Scientist: The target is a helix-turn-helix DNA binding domain protein from unclassified Caudoviricetes.

Target sequence: MSTAPELSYDEIAALVGVSADTIRTYQKRAVANRRAGAPRPTDLPEPRRRVGQSPLWDGDEISEWIKARENRALAAREASA

Starting nanobody, numbered sequentially: QVQLVESGGGLVQAGGSLRLSCAASGSVSNIVKMGWYRQAPGKQREVVATSYPFGIEIYADSVKGRFTISRDNDKNTVDLQMNNLKPEDTADYYCRAMRAKSGGRQKYYWGQGTQVTVSS

Co-folded model of the target and the binder:
Amino acid sequence: MSTAPELSYDEIAALVGVSADTIRTYQKRAVANRRAGAPRPTDLPEPRRRVGQSPLWDGDEISEWIKARENRALAAREASA
Amino acid sequence: QVQLVESGGGLVQAGGSLRLSCAASGSVSNIVKMGWYRQAPGKQREVVATSYPFGIEIYADSVKGRFTISRDNDKNTVDLQMNNLKPEDTADYYCRAMRAKSGGRQKYYWGQGTQVTVSS
């Protein structure tokens, strides 16, 4: 069991600097990819659990997703230089 | 309009410690995250450690357990305590901040960098 905090849509949005609606879009895409048997490395990870209707994500999994996203952004900037 | 000023770099023997500090000034009210990156000669710049909201701190695997990031939001500083330094840690170290702007846009700021050299 992870000791990392659990994160909501709004908290993930704040971490990456986008809107909560953008995170909802990422979630829809990730769910669709998993249902199709074709998960992508760039997909938002599965939520850990729900509180009512609100999904919560494991902070360690989100941290790894953020790290990968940042590394891709850095690589893209270096390639265009 | 954010200025970042790094300090604390230098030459240190392997096994030693250094503390890097970065002070942000200017329009600092909406800084969302602050962190440290490094670039060794001939390599791509990589993230070392980033302090995020909600107590989230993300470290490169190569520095976990040796480096500790700390952030003071009242002073708008971010420090990197580097312990048990290795020659592989030799690089230019850069402070970076991300500021949220109105309309959901992001603005990134870089410091000028501070050199860390770890001799064996």

Colleague: Every structure and binding outcome here is computed, and none is measured.

Scientist: What does p.Val32Ile do in the binder's CDR1?

Colleague: It is predicted to be neutral. Neither valine nor the slightly larger isoleucine yields a reliable docked structure, so the starting design remains the parent.

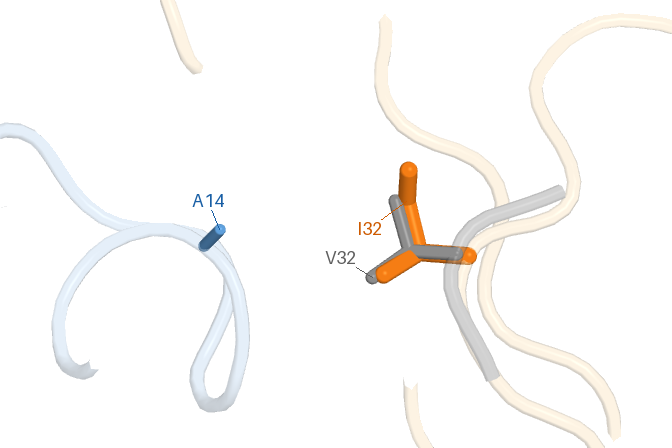
The p.Val32Ile edit beside target Ala14, with the old side chain gray, the new one orange and the target blue. These views use one predicted model apiece and draw its polar contacts as dashes; the text goes by what most predictions agree on, which may be fewer bonds.

Scientist: And p.Tyr59Trp, in CDR2?

Colleague: This candidate outperforms in silico and becomes the parent. A credible complex now appears, with Trp59 hydrogen-bonding through its backbone to target Lys67. That bond doesn't explain why the larger ring helps.

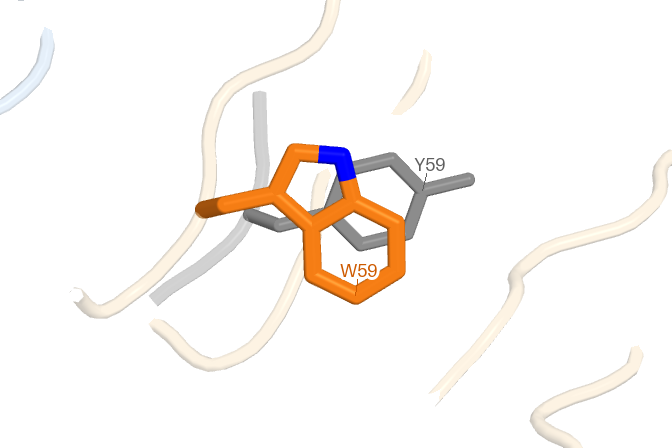
The p.Tyr59Trp edit, with no target residue near enough to be drawn.

Scientist: What about p.Ile58Phe, next door?

Colleague: It is predicted to diminish binding, so isoleucine stays. Ile58 rests against Ser63, Ile66 and Lys67 on a target helix, whereas the phenylalanine version cannot be placed reliably. The ring may be too bulky there.

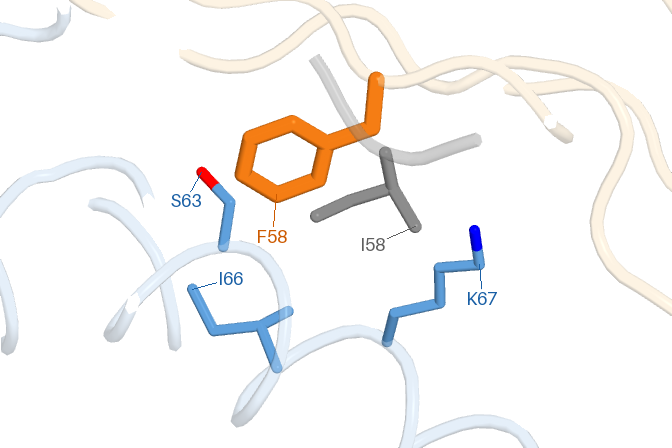
The p.Ile58Phe edit with target Ser63, Ile66 and Lys67.

Scientist: How does p.Phe54Val fare in CDR2?

Colleague: It underperforms in silico and is dropped. Phe54 lies against target Glu11, Ala14 and Leu15, and with valine the docking becomes uncertain. A small branched side chain probably cannot cover that helical surface as the ring does.

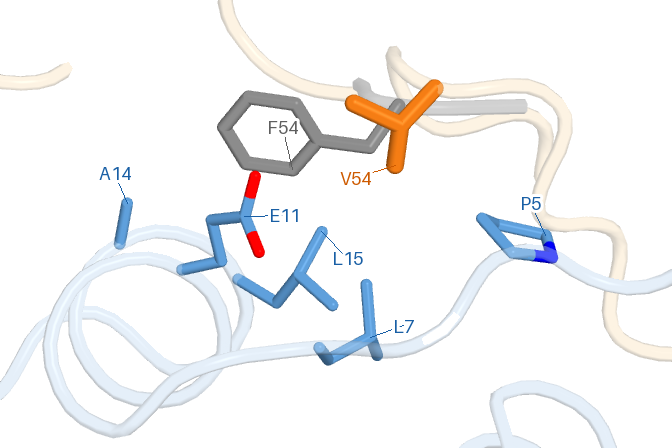
The p.Phe54Val edit with target Pro5, Leu7, Glu11, Ala14 and Leu15.

Scientist: What if p.Pro53Ile in CDR2 comes with p.Gly104Phe in CDR3?

Colleague: The pair is predicted to boost binding, and both edits are kept. Gly104 only grazes target Gly17, while Phe104 lies against Val18 and Ser19 in the same loop. Ile53 makes lighter contact with target Leu15 than proline does.

Elsewhere, binder Val47 leaves target Lys67, and the salt bridges from binder Lys64 and Arg96 to target Glu64 and Glu70 disappear. The added nonpolar contact may compensate, but neither edit can be credited alone.

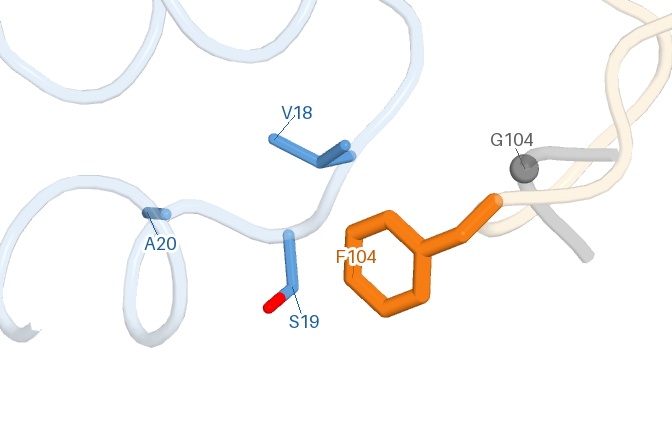
The p.Gly104Phe edit with target Val18, Ser19 and Ala20.

Scientist: And p.Ile56Thr with p.Glu57Arg, both in CDR2?

Colleague: They are predicted to be strongly deleterious, so the parent stands. Ile56 nestles among target Pro5, Leu7, Leu15 and Gly59, and Glu57's backbone hydrogen-bonds to target Ser63. The candidate has no dependable fit. A polar threonine in that greasy patch, the charge reversal, or both could be responsible.

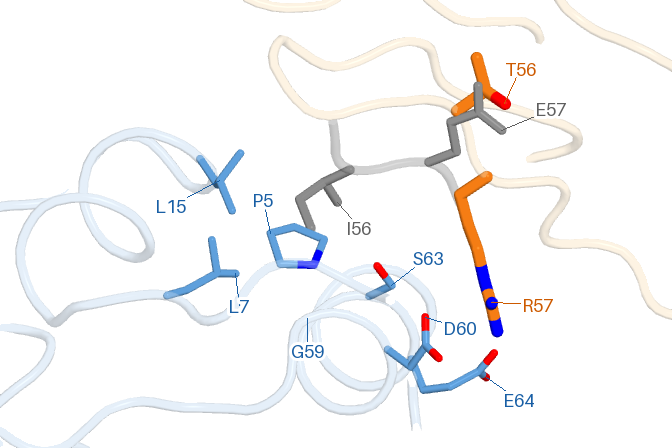
The p.Ile56Thr and p.Glu57Arg edits, overlaid on the parent's pose, with target Pro5, Leu7, Leu15, Gly59, Asp60, Ser63 and Glu64.

Scientist: What does p.Gln106Val do in CDR3?

Colleague: It is predicted to be beneficial and is carried forward. Glutamine and valine both sit against target Gly17, and binder Phe104 loses its contact with target Val18, so the contacts don't account for the gain.

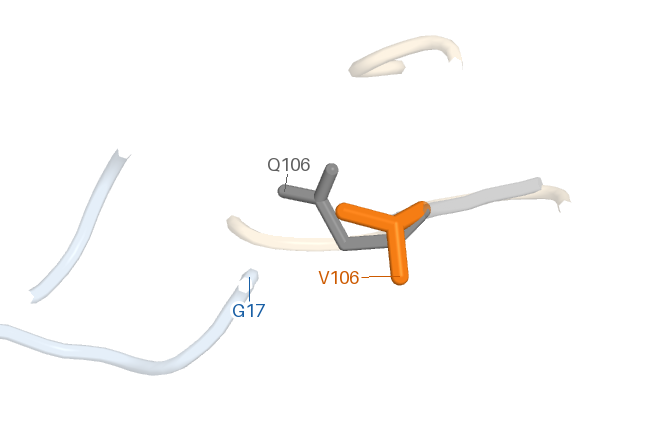
The p.Gln106Val edit with target Gly17.

Scientist: How about p.Ile58Tyr?

Colleague: It underperforms badly in silico and is discarded. Isoleucine's packing against target Ser63, Ile66 and Lys67 gives way to an uncertain complex. Together with the phenylalanine result, this suggests too little room for an aromatic ring.

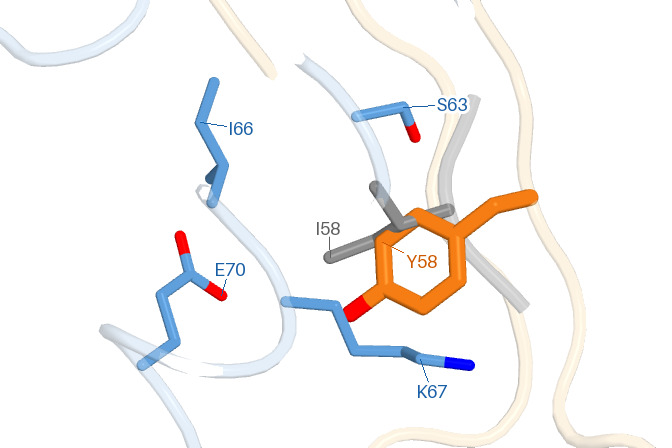
The p.Ile58Tyr edit with target Ser63, Ile66, Lys67 and Glu70.

Scientist: What happens with p.Phe54Leu plus p.Phe104Leu?

Colleague: Predicted binding is sharply diminished, and both phenylalanines stay. In the parent, Phe54 covers target Glu11, Ala14 and Leu15, and Phe104 meets target Ser19. With leucines, no convincing arrangement emerges. Hydrophobicity alone seems insufficient at one or both sites.

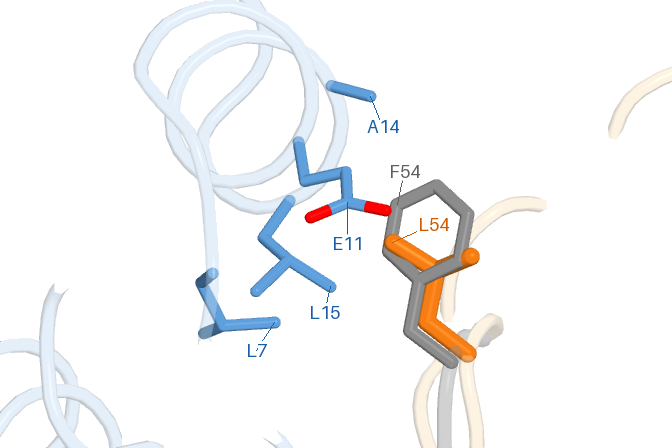
The p.Phe54Leu edit with target Leu7, Glu11, Ala14 and Leu15.

Scientist: And p.Val32Met, in CDR1?

Colleague: It is predicted to be highly deleterious, so valine remains. Val32 only brushes target Ala14 and Leu15, yet methionine leaves the docking unresolved. Such light contacts explain little, though a longer, unbranched chain might disturb the loop.

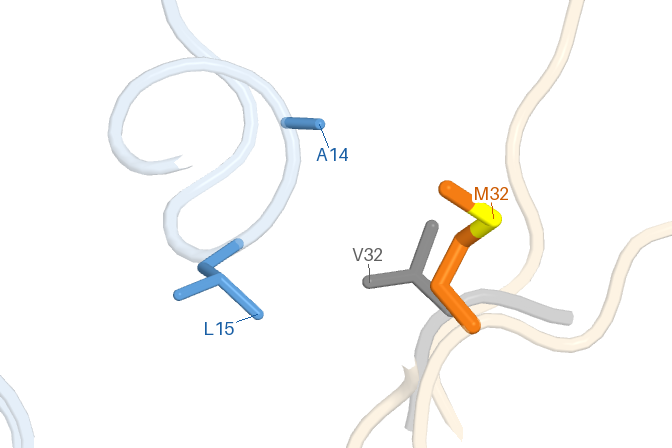
The p.Val32Met edit with target Ala14 and Leu15.

Scientist: What does p.Tyr52Asp do in CDR2?

Colleague: It is neutral in silico and isn't adopted. Tyr52 contacts target Leu15 and Ile66 and hydrogen-bonds to Glu70. Aspartate keeps only Leu15, which binder Met98 now also reaches. The tyrosine's extra contacts appear dispensable.

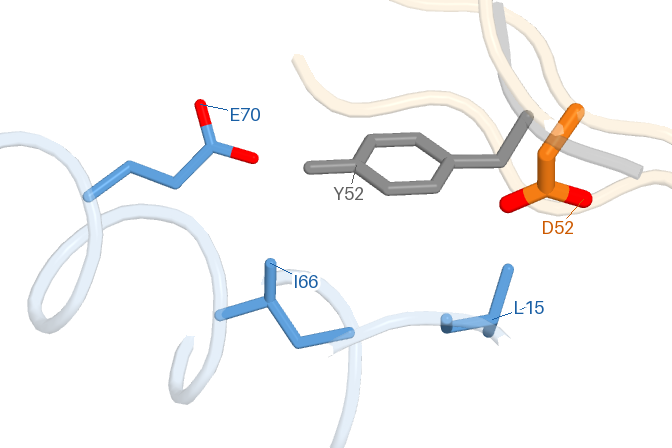
The p.Tyr52Asp edit with target Leu15, Ile66 and Glu70.

Scientist: How does the neighboring p.Ile53Phe fare?

Colleague: This candidate is predicted to diminish binding greatly and is set aside. Ile53 just skims target Ala14 and Leu15, and phenylalanine yields no trustworthy complex. The ring may crowd that helix or reshape CDR2.

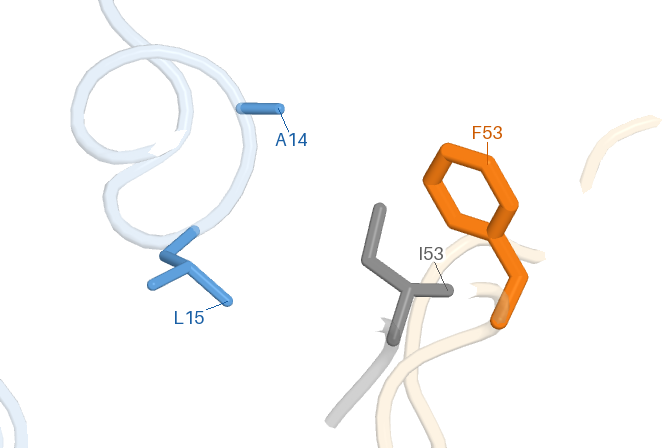
The p.Ile53Phe edit with target Ala14 and Leu15.

Scientist: What about p.Tyr52Gln?

Colleague: It outperforms in silico, giving a new parent. Like aspartate, glutamine keeps target Leu15 and gives up Ile66 and Glu70, so the contacts don't explain the advantage. Perhaps it sheds tyrosine's bulk without bringing a negative charge near target Glu70.

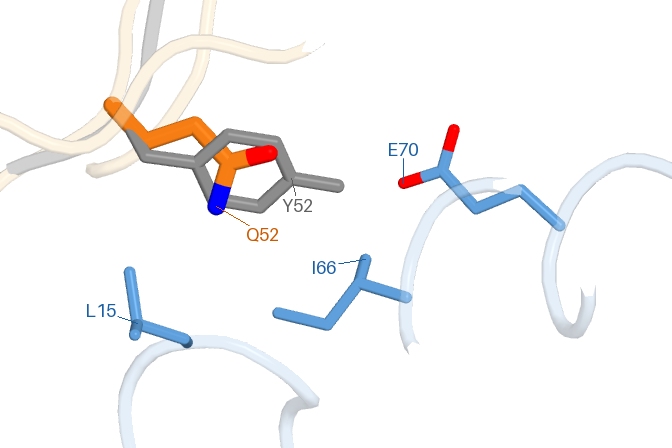
The p.Tyr52Gln edit with target Leu15, Ile66 and Glu70.

Scientist: And p.Lys33Arg in CDR1 together with p.Ile58Ser in CDR2?

Colleague: The combination is predicted to be beneficial and becomes the parent. Arg33 keeps lysine's salt bridge to target Glu70, also packs against that residue, and hydrogen-bonds to the backbone of target Leu15. Its broad guanidinium group can engage several partners at once.

Ser58 trades isoleucine's packing against target Ile66 and Lys67 for hydrogen bonds to target Ser63, including its backbone. Binder Val32 also settles against target Leu15, and binder Tyr37 and Val47 against target Glu70. Either edit could drive the gain.

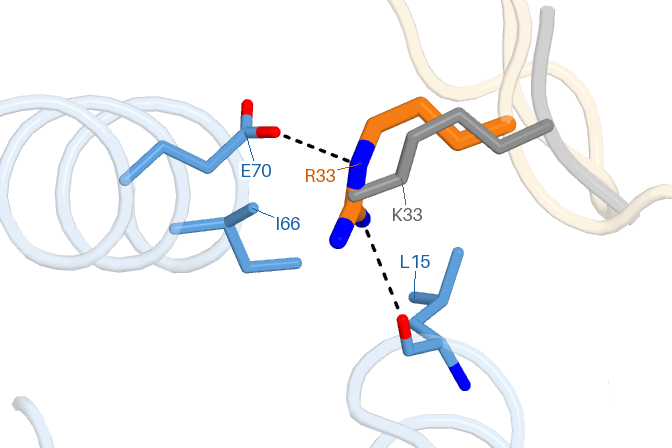
The p.Lys33Arg edit with target Leu15, Ile66 and Glu70.

Scientist: What does p.Arg33Tyr do?

Colleague: It underperforms by a wide margin in silico, so arginine is retained. Arg33 links target Glu70 to the Leu15 backbone, while the tyrosine candidate cannot be docked with confidence. Unlike lysine or arginine, tyrosine offers the glutamate no positive charge, which likely matters.

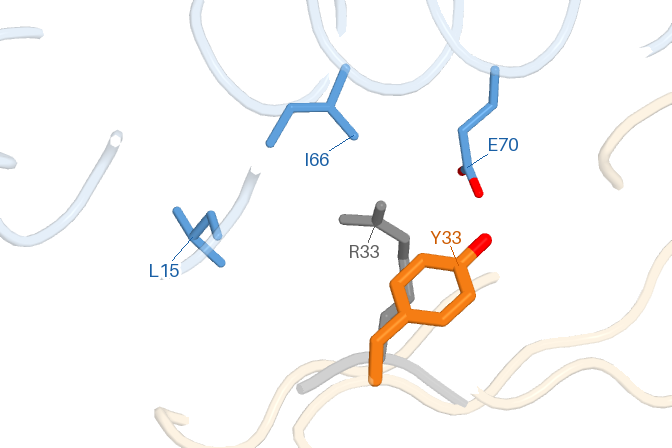
The p.Arg33Tyr edit, overlaid on the parent's pose, with target Leu15, Ile66 and Glu70.

Scientist: How about p.Phe54Ile with p.Phe104Thr?

Colleague: The pair is predicted to be severely deleterious and is not kept. The parent's Phe54 covers target Glu11, Ala14 and Leu15, and its Phe104 covers target Val18 and Ser19. The smaller replacements give no reliable complex. That fits a need for broad rings, though only position 54 shows this through a single edit.

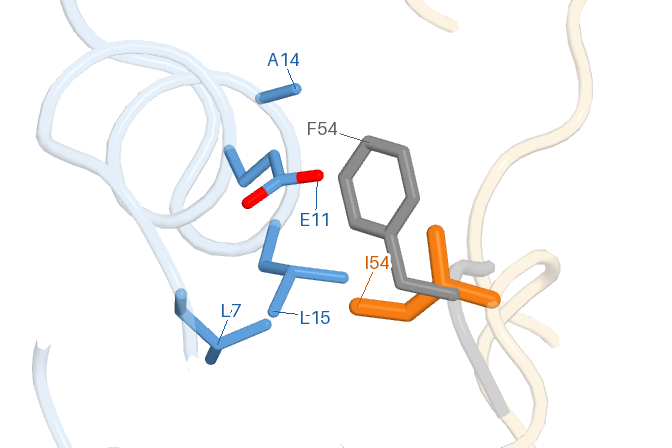
The p.Phe54Ile edit with target Leu7, Glu11, Ala14 and Leu15.

Scientist: Which design is best overall?

Colleague: The one carrying p.Lys33Arg, p.Tyr52Gln, p.Pro53Ile, p.Ile58Ser, p.Tyr59Trp, p.Gly104Phe and p.Gln106Val. It far outperforms the start in silico, with a confidently predicted interface.

Final sequence: QVQLVESGGGLVQAGGSLRLSCAASGSVSNIVRMGWYRQAPGKQREVVATSQIFGIESWADSVKGRFTISRDNDKNTVDLQMNNLKPEDTADYYCRAMRAKSGFRVKYYWGQGTQVTVSS

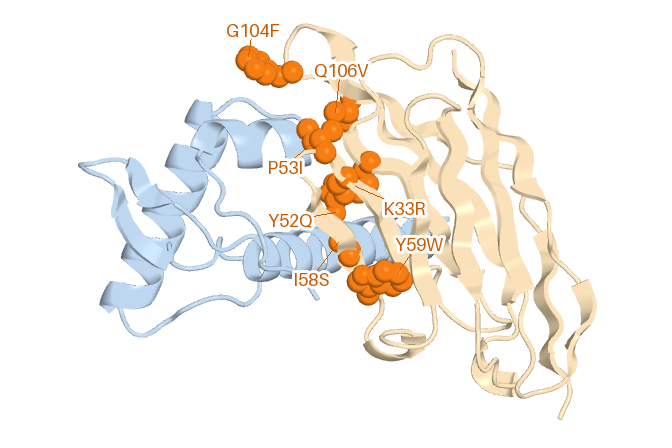
The whole final complex, with the target pale blue, the binder pale orange and the side chains that differ from the start as orange spheres.

Scientist: So what does this target want from a binder?

Colleague: The predictions favor nonpolar cover around target Leu15, with aromatic Phe54 and aliphatic Val32, Ile53 and Ile56 on the binder, alongside an uncharged Gln52. In CDR3, they favor Phe104 and Val106 against the target loop from Gly17 to Ser19.

The helix bearing target Glu70 suits polar partners. Binder Arg33 and Arg96 form salt bridges to that glutamate, small Ser58 hydrogen-bonds to target Ser63, and the backbones of binder Glu57 and Trp59 bond to target Ser63 and Lys67. The binder's framework extends along this helix, with Tyr37 and Gln39 hydrogen-bonding to target Glu70 and Glu78.

The predictions disfavor aromatic rings at binder positions 33, 53 and 58, methionine at 32, threonine at 56 combined with arginine at 57, and shrinking Phe54, alone or together with Phe104.